The target is a bacterial DUF4242 domain-containing protein.

Target sequence: MAKVLVMRYDKGKVPPSAVTDEFKKTLGGALGKYLEENPQVKFNGLYVNEEGTGICDWEAPDAQAVKKFIDSAGGSYDEIIAVDKLL

Starting minibinder sequence: SRIEREIDGSKEEADRLFAALRRLRRRPSRRALRRISRRNERLARRLERYERELERLGIDLDEDPALAAKVAFTGLRIKVIREDLERLAQ

Co-folded model of the target and the binder:
């Protein structure tokens, strides 16, 4: 198990101005089904600034598990990295 | 299926438009701005047709969540590109 961050600073940006209620509902539904099928995986949030720069915070077996979900859903990202929590 | 391949193609086109938009931001050009805008709006109309086709076929979030998400993410990218083009146009 690892902490996995999805970095969003270029093609991975998700500006809040472009995010509709319908988008959140559809993505939330797809994410929910994935989490039900993969109980070891946790999604802790998508945090972005006004320009859409930010991160997705996950706990997963490895970064590849997160990449597979995002790729299957057609999402974009800049980097997906396994990290250590130091503090 | 054909509709899945068409949606994949739409996502790929949105990615290409995003790359073109990045080049436009570095070197502004009214000609390039209009070209990218026309391509982006054609893509939006194409995606809307695919959304209607999915409804006709009974394919939704419950049946194919990954495909529904792919349509939603492609729509998000189109909207982001449109907003950036509007900003650059002023």
């Amino acid at each position: 198990m690892a902490k996995v961050l999805v970095m969003r600073y270029d093609k991975g940006k998700v500006p809040p101005s472009a995010v509709t209620d319908e988008f959140k509902k559809t993505l939330g539904g797809a994410l929910g089904k994935y989490l039900e099928e993969n109980p070891q995986v946790k999604f802790n949030g998508l945090y972005v600034n006004e320009e859409g720069t930010g991160i997705c915070d996950w706990e997963a077996p490895d970064a590849q598990a997160v990449k597979k979900f995002i790729d299957s859903a057609g999402g974009s990202y800049d980097e997906i990295i396994a990290v250590d929590k130091l503090l | 299926s054909r509709i899945e391949r068409e949606i994949d193609g739409s996502k790929e086109e949105a990615d290409r438009l995003f790359a073109a938009l990045r080049r436009l931001r570095r070197r502004p050009s009214r000609r390039a701005l209009r070209r990218i805008s026309r391509r982006n709006e054609r893509l939006a109309r194409r995606l809307e047709r695919y959304e209607r086709e999915l409804e006709r076929l009974g394919i939704d979030l419950d049946e194919d969540p990954a495909l529904a998400a792919k349509v939603a993410f492609t729509g998000l990218r189109i909207k982001v590109i449109r907003e950036d083009l509007e900003r650059l146009a002023q």

All structures and binding effects here are computed estimates that only experiments could confirm.

The first trial is F73->L, in the binder's third helix, and it gives a large predicted loss. The phenylalanine lies against target F23, L27, A73, G74 and G75, while leucine reaches only F23 and A73. Glycines leave the backbone exposed, and a broad, flat ring probably covers that surface better than a shorter, branched side chain. The starting design remains the template, meaning the best design so far, on which each trial is built.

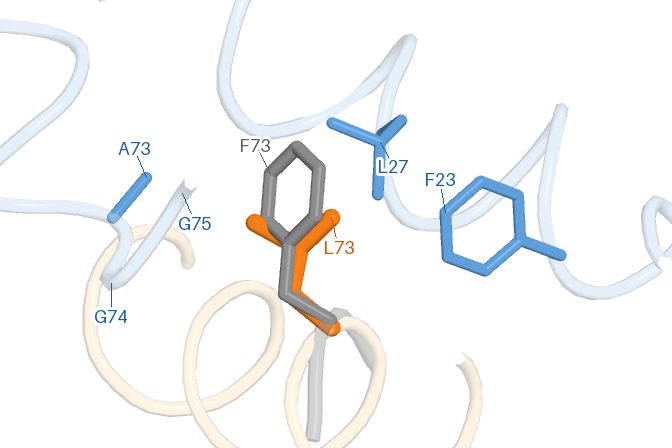
F73->L beside target F23, L27 and A73 to G75, with the old side chain in gray, the new one in orange and target residues in blue. The close-ups each come from a single predicted structure, whose polar contacts are dashed; the description keeps to bonds found in a majority of the models.

Next come A66->K and A72->L, both in helix 3. The pair underperforms badly in silico and is dropped. Like the alanine before it, K66 only grazes the target. L72 keeps the contacts with target F23 and T26, but binder L76 loses target A18 and F23, and binder P65 loses target K33. Extra bulk at 72 may lift the helix away, which new salt bridges elsewhere do not offset, though either substitution could be responsible.

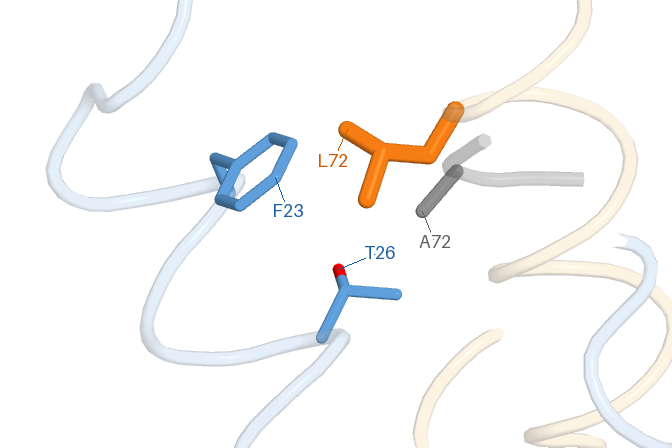
A72->L with target F23 and T26.

Combining L61->E, in a binder loop, with K79->L in helix 3 is predicted to impair binding. Position 61 trades packing on target G29 and A30 for a salt bridge to target K25. Meanwhile, L79 only brushes target A18 and T20, where lysine rested against A18. Both positions give up packing, so the loss cannot be assigned to one, and neither substitution is kept.

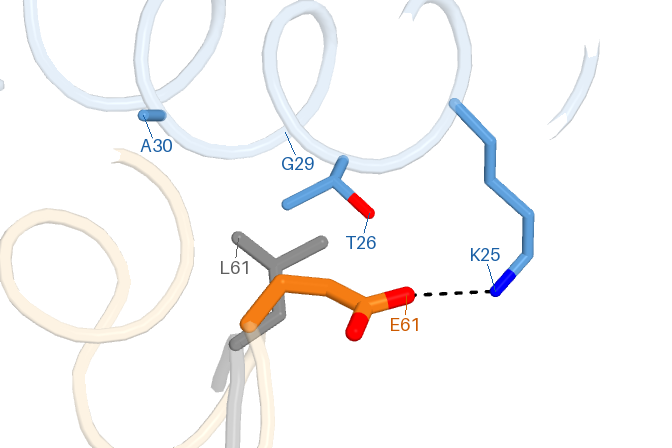
L61->E with target K25, T26, G29 and A30.

P65->V, near the start of helix 3, is disfavored by the calculation. Valine retains proline's contacts with target A30 and K33 and even adds target F69, so the contacts do not explain the result. One possibility is that valine, which branches right next to the backbone, suits this first turn poorly. Proline stays.

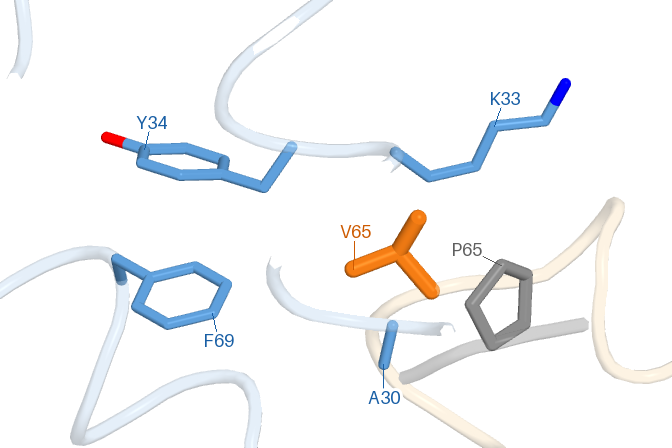
P65->V with target A30, K33, Y34 and F69.

In helix 1, R22->E brings a predicted loss. The arginine forms a salt bridge with target D10, and glutamate puts a negative charge beside that same aspartate. Turning an attraction into a repulsion is the likely cost, and the template is unchanged.

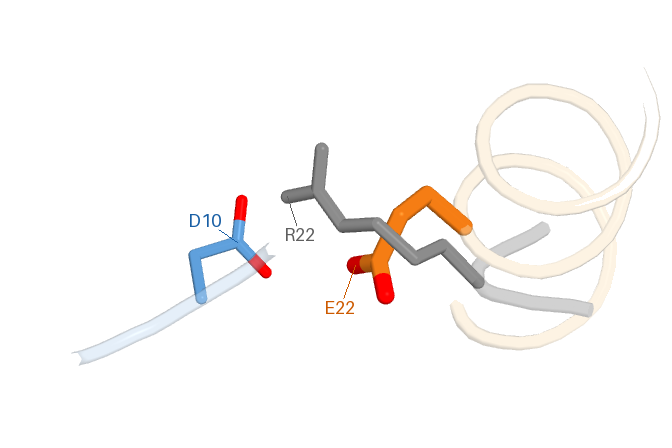
R22->E with target D10.

K79->R, later in helix 3, outperforms the template in silico. Where lysine simply leans on target A18, arginine hydrogen bonds to the A18 backbone and packs against target T20. Binder E83 also picks up a hydrogen bond to that backbone. Arginine's long arm and broad, donor-rich tip seem to let it bond and pack at once, despite binder E51 now sitting near the like-charged target E22. This becomes the template.

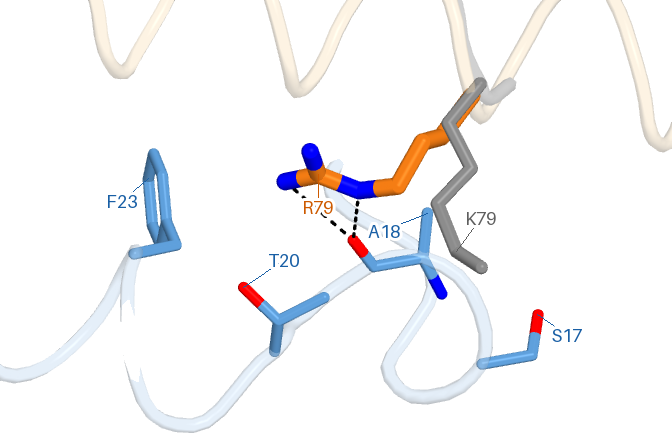
K79->R with target S17, A18, T20 and F23.

With P65->L, predicted binding is essentially unchanged. Leucine covers target A30 and K33 just as proline does, while binder K70 gains a contact with target G74 and binder L76 loses one with target V14. Proline's ring is apparently not essential, and leucine's greater ease in a helix may explain why it fares better than valine. The template keeps P65.

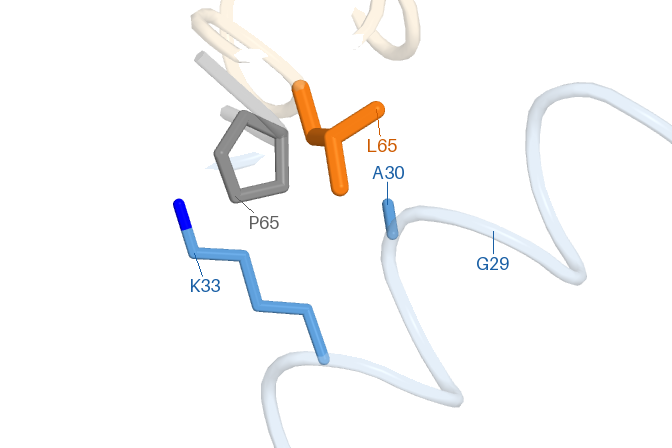
P65->L with target G29, A30 and K33.

The next trial pairs K11->A in helix 1 with F73->L, and the calculation disfavors it. Alanine is too short to maintain the lysine's contact with target G74. L73 touches target F23, A73 and G75 but misses L27 and G74. This agrees with the earlier result for leucine alone, though it says little about binder K11 by itself. Both are discarded.

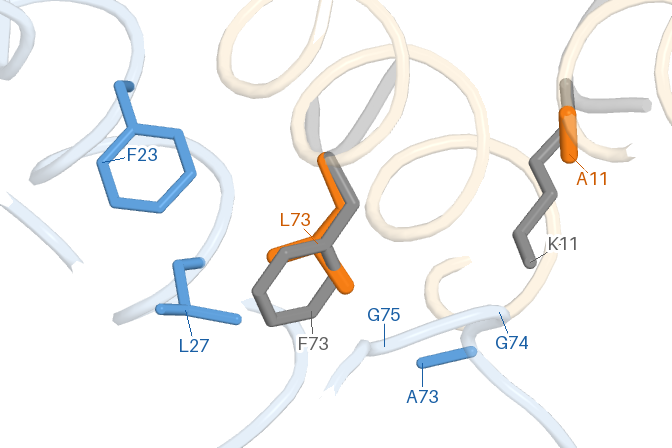
F73->L and K11->A with target F23, L27 and A73 to G75.

K70->P, within helix 3, is predicted to weaken binding. The backbone of binder K70 hydrogen bonds to the backbone of target A73, whereas proline loses that bond and hardly meets the residue. Proline has no amide hydrogen to donate and tends to distort a helix, and either property could matter here. It is not kept.

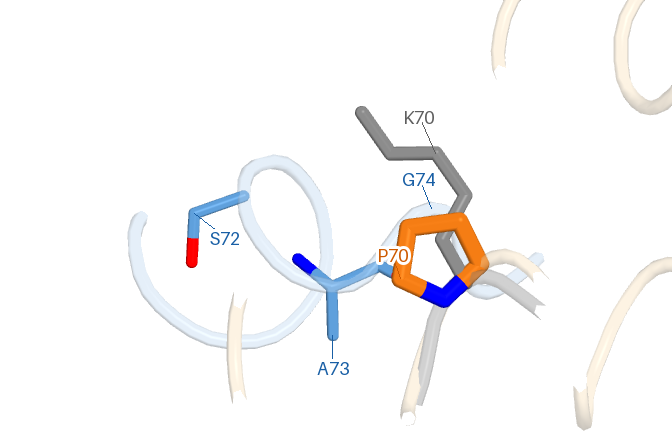
K70->P with target S72, A73 and G74.

At the same position, K70->R yields a predicted gain. The backbone bond to target A73 survives, and arginine adds packing on A73 and a hydrogen bond to the backbone of target S72. Carbonyls at the end of a target helix often lack partners, which plausibly makes them a good match for a positively charged donor. Binder E51 also no longer sits close to target E22. The template now carries R70 and R79.

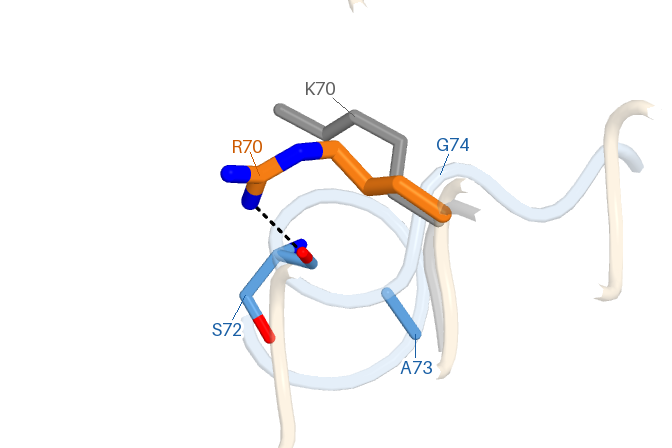
K70->R with target S72, A73 and G74.

Making A72->F and F73->Y together in helix 3 causes a large predicted loss. The binder can no longer be placed on the target with confidence, so there are no reliable new contacts to read. In the template, binder A72 fits against target F23 and T26, right beside the patch that F73 covers. A ring in place of a methyl group could crowd that site, and tyrosine could bury a hydroxyl without a partner, but the trial cannot separate these ideas. Neither carries forward.

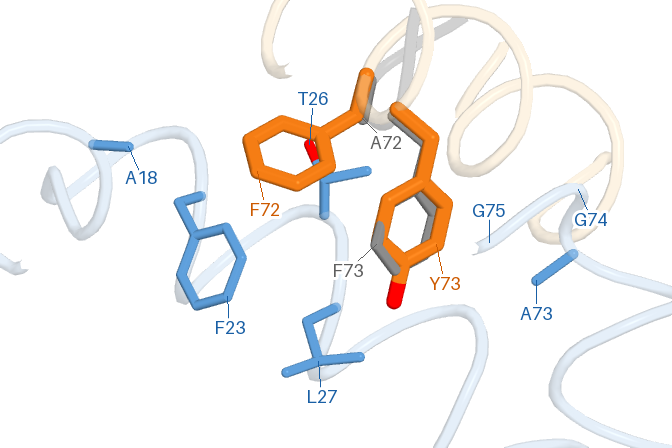
A72->F and F73->Y with target A18, F23, T26, L27 and A73 to G75.

L76->M, one turn further along, underperforms in silico. Methionine preserves leucine's contacts with target A18 and F23 and extends to V14, but binder E83 loses both its packing and its hydrogen bond at target A18. The longer, more flexible side chain may disturb how this end of the helix sits. Leucine is retained.

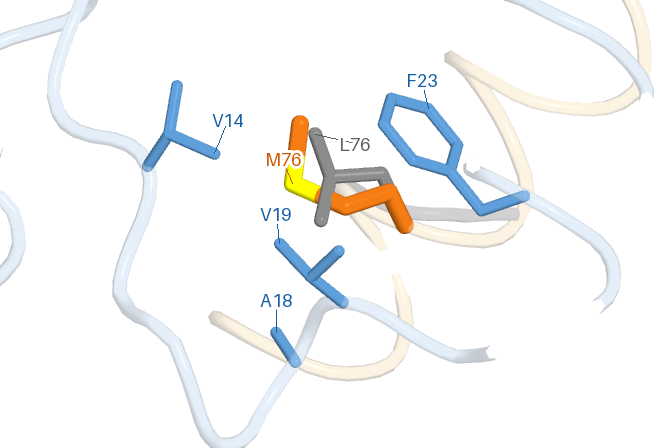
L76->M with target V14, A18, V19 and F23.

Back in helix 1, R22->Y is also disfavored by the calculation. The salt bridge to target D10 disappears, and tyrosine makes only glancing contact. Since a neutral residue loses out as well as an acidic one, the positive charge itself seems useful. R22 stays.

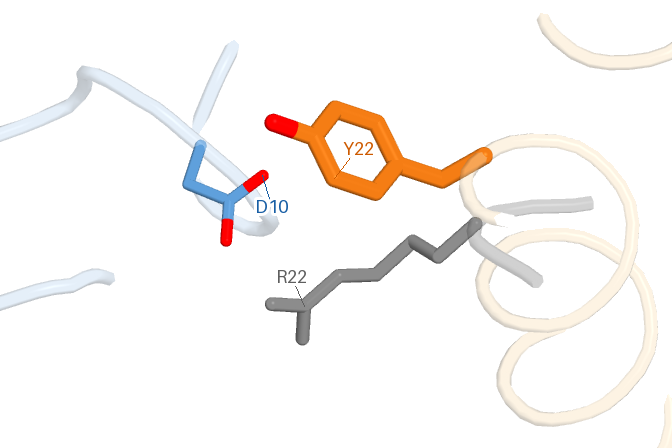
R22->Y with target D10.

For R70->Q, the result is a predicted loss. Glutamine keeps the backbone bond to target A73 but gives up the packing there and the hydrogen bond to target S72. Binder R77 also loses its bond to the backbone of target K11. Being polar appears insufficient without arginine's reach or charge, so the template keeps R70.

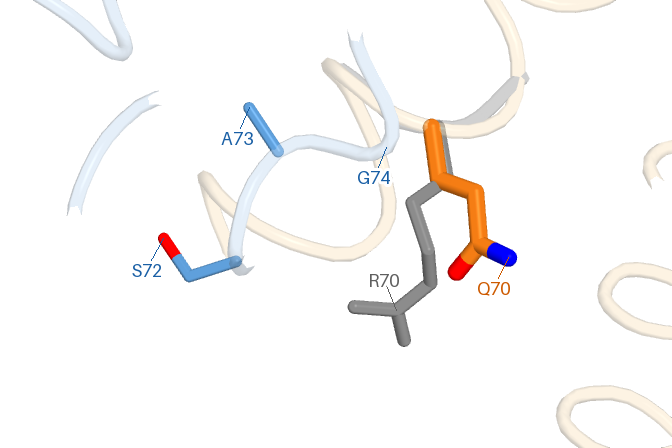
R70->Q with target S72, A73 and G74.

R79->S with E83->W, toward the end of helix 3, is predicted to impair binding. Serine still hydrogen bonds to the backbone of target A18 but no longer reaches T20. Tryptophan keeps a hydrogen bond to target S17 and packs on target P15 and E51, while giving up glutamate's hold on A18. Binder L76 loses A18 too. The new aromatic contacts seem not to repay these losses, although the individual effects are unknown. The pair is dropped.

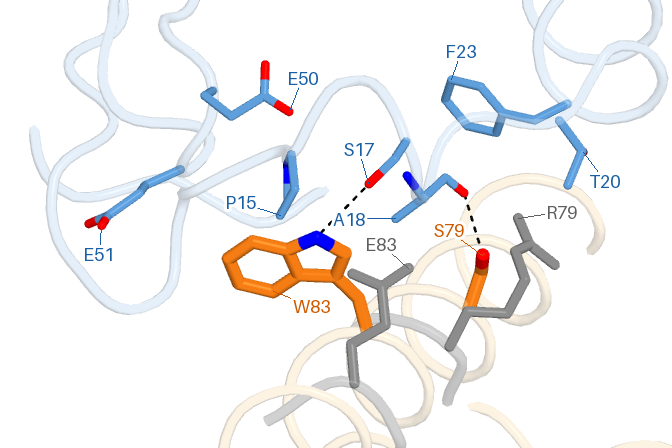
R79->S and E83->W with target P15, S17, A18, T20, F23, E50 and E51.

R79->Y on its own is strongly disfavored by the calculation. Tyrosine packs on target P15 and A18 and hydrogen bonds to S17, abandoning arginine's bond to the A18 backbone and its contact with T20. Farther away, binder R70 loses its bond to target S72 and its packing on A73, and binder P65 loses target K33. Such distant changes suggest that the rigid ring shifts the whole helix. Arginine remains.

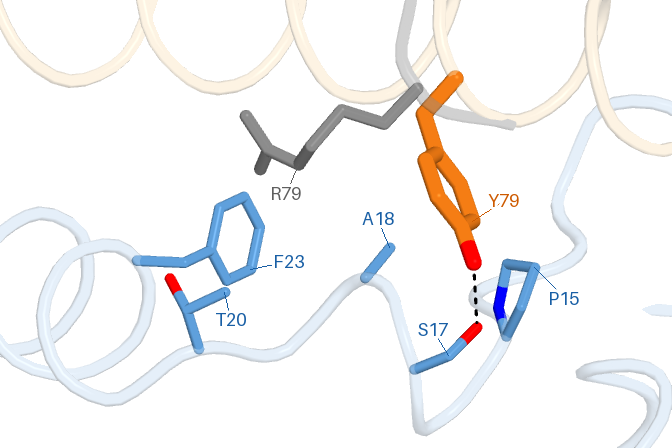
R79->Y with target P15, S17, A18, T20 and F23.

L61->E in the loop, this time with A66->F in helix 3, is predicted to improve binding. Alanine at 66 scarcely reaches target S72 and A73, whereas phenylalanine packs against both and against A30, Y34 and F69, apparently filling a largely hydrophobic space. E61 leaves target G29 and A30 to form a salt bridge with K25 and to hydrogen bond and pack with T26. The ring is a tempting explanation, since E61 also appeared in a losing pair, but neither substitution is tested alone. Both enter the template.

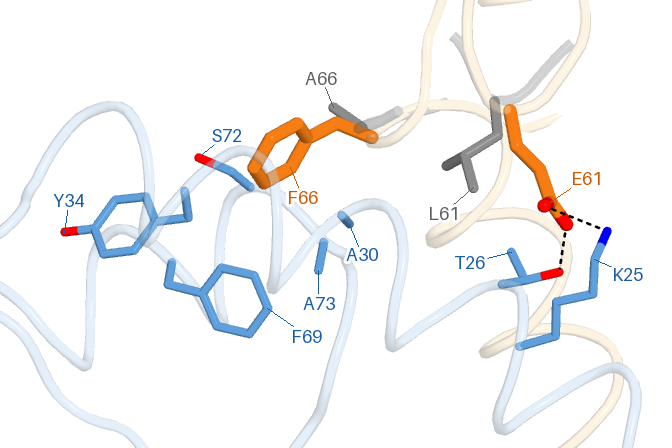
L61->E and A66->F with target K25, T26, A30, Y34, F69, S72 and A73.

R70->Y underperforms this template in silico. Tyrosine maintains the backbone bond to target A73 and the packing on A73 and G74, but the hydrogen bond to target S72 is gone, and binder F66 loses target Y34. Together with the glutamine result, this suggests that the S72 bond is an important part of arginine's advantage. R70 is kept.

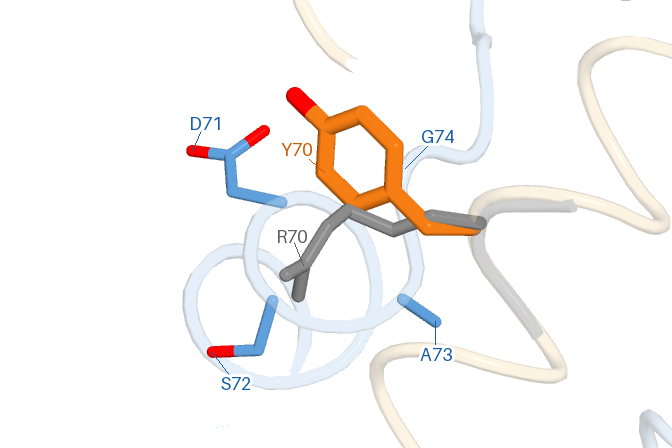
R70->Y with target D71, S72, A73 and G74.

Changing E61->H in the loop along with L76->T in helix 3 produces a predicted loss. Histidine still rests on target T26 but loses the hydrogen bond to it and the salt bridge to K25. The smaller, more polar threonine keeps target A18 and lets go of F23. Binder A72 also loses target F23, binder F73 loses target G74, and binder P65 loses target A30, despite some new packing nearby. Either substitution could account for the outcome, and neither is adopted.

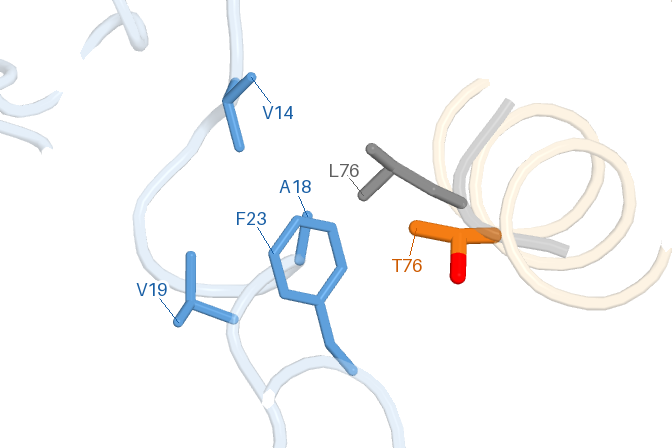
L76->T with target V14, A18, V19 and F23.

The best design overall carries L61->E, A66->F, K70->R and K79->R. It shows a large predicted gain over the start, with a confidently modelled interface.

Final sequence: SRIEREIDGSKEEADRLFAALRRLRRRPSRRALRRISRRNERLARRLERYERELERLGIDEDEDPFLAARVAFTGLRIRVIREDLERLAQ

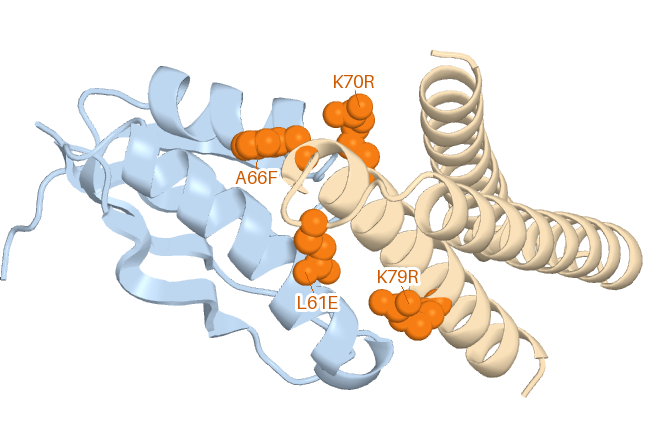
The final complex, with the target in pale blue, the binder in pale orange and the side chains that differ from the start as orange spheres.

For this target, the predictions favor a binder whose third helix presents a closely fitted hydrophobic face. Binder F73 covers target F23, L27 and A73 to G75, and L76 sits on target A18 and F23. Small alanines at binder 69 and 72 lie close against the target, and position 65 accepts proline or leucine. Phenylalanine at 66 occupies the patch around target Y34 and F69, though its support comes only in combination with E61, which engages target K25 and T26.

Around that face, the predictions favor long, positively charged side chains: R70 for the backbone of target S72, R79 for the backbone of A18 and the surface of T20, and R22 opposite target D10. Binder R77 and E83 supply further hydrogen bonds, to target K11 and S76 and to target S17 and A18 respectively, but neither is varied alone.

The calculations argue against leucine at binder 73, methionine at 76, valine at 65, proline or glutamine at 70, glutamate at 22, and tyrosine in place of the arginines at 22, 70 or 79. Bulk at 72 also looks risky, as both pairs that include it give large predicted losses. Added contacts are most promising where they leave the rest of helix 3 seated on the target.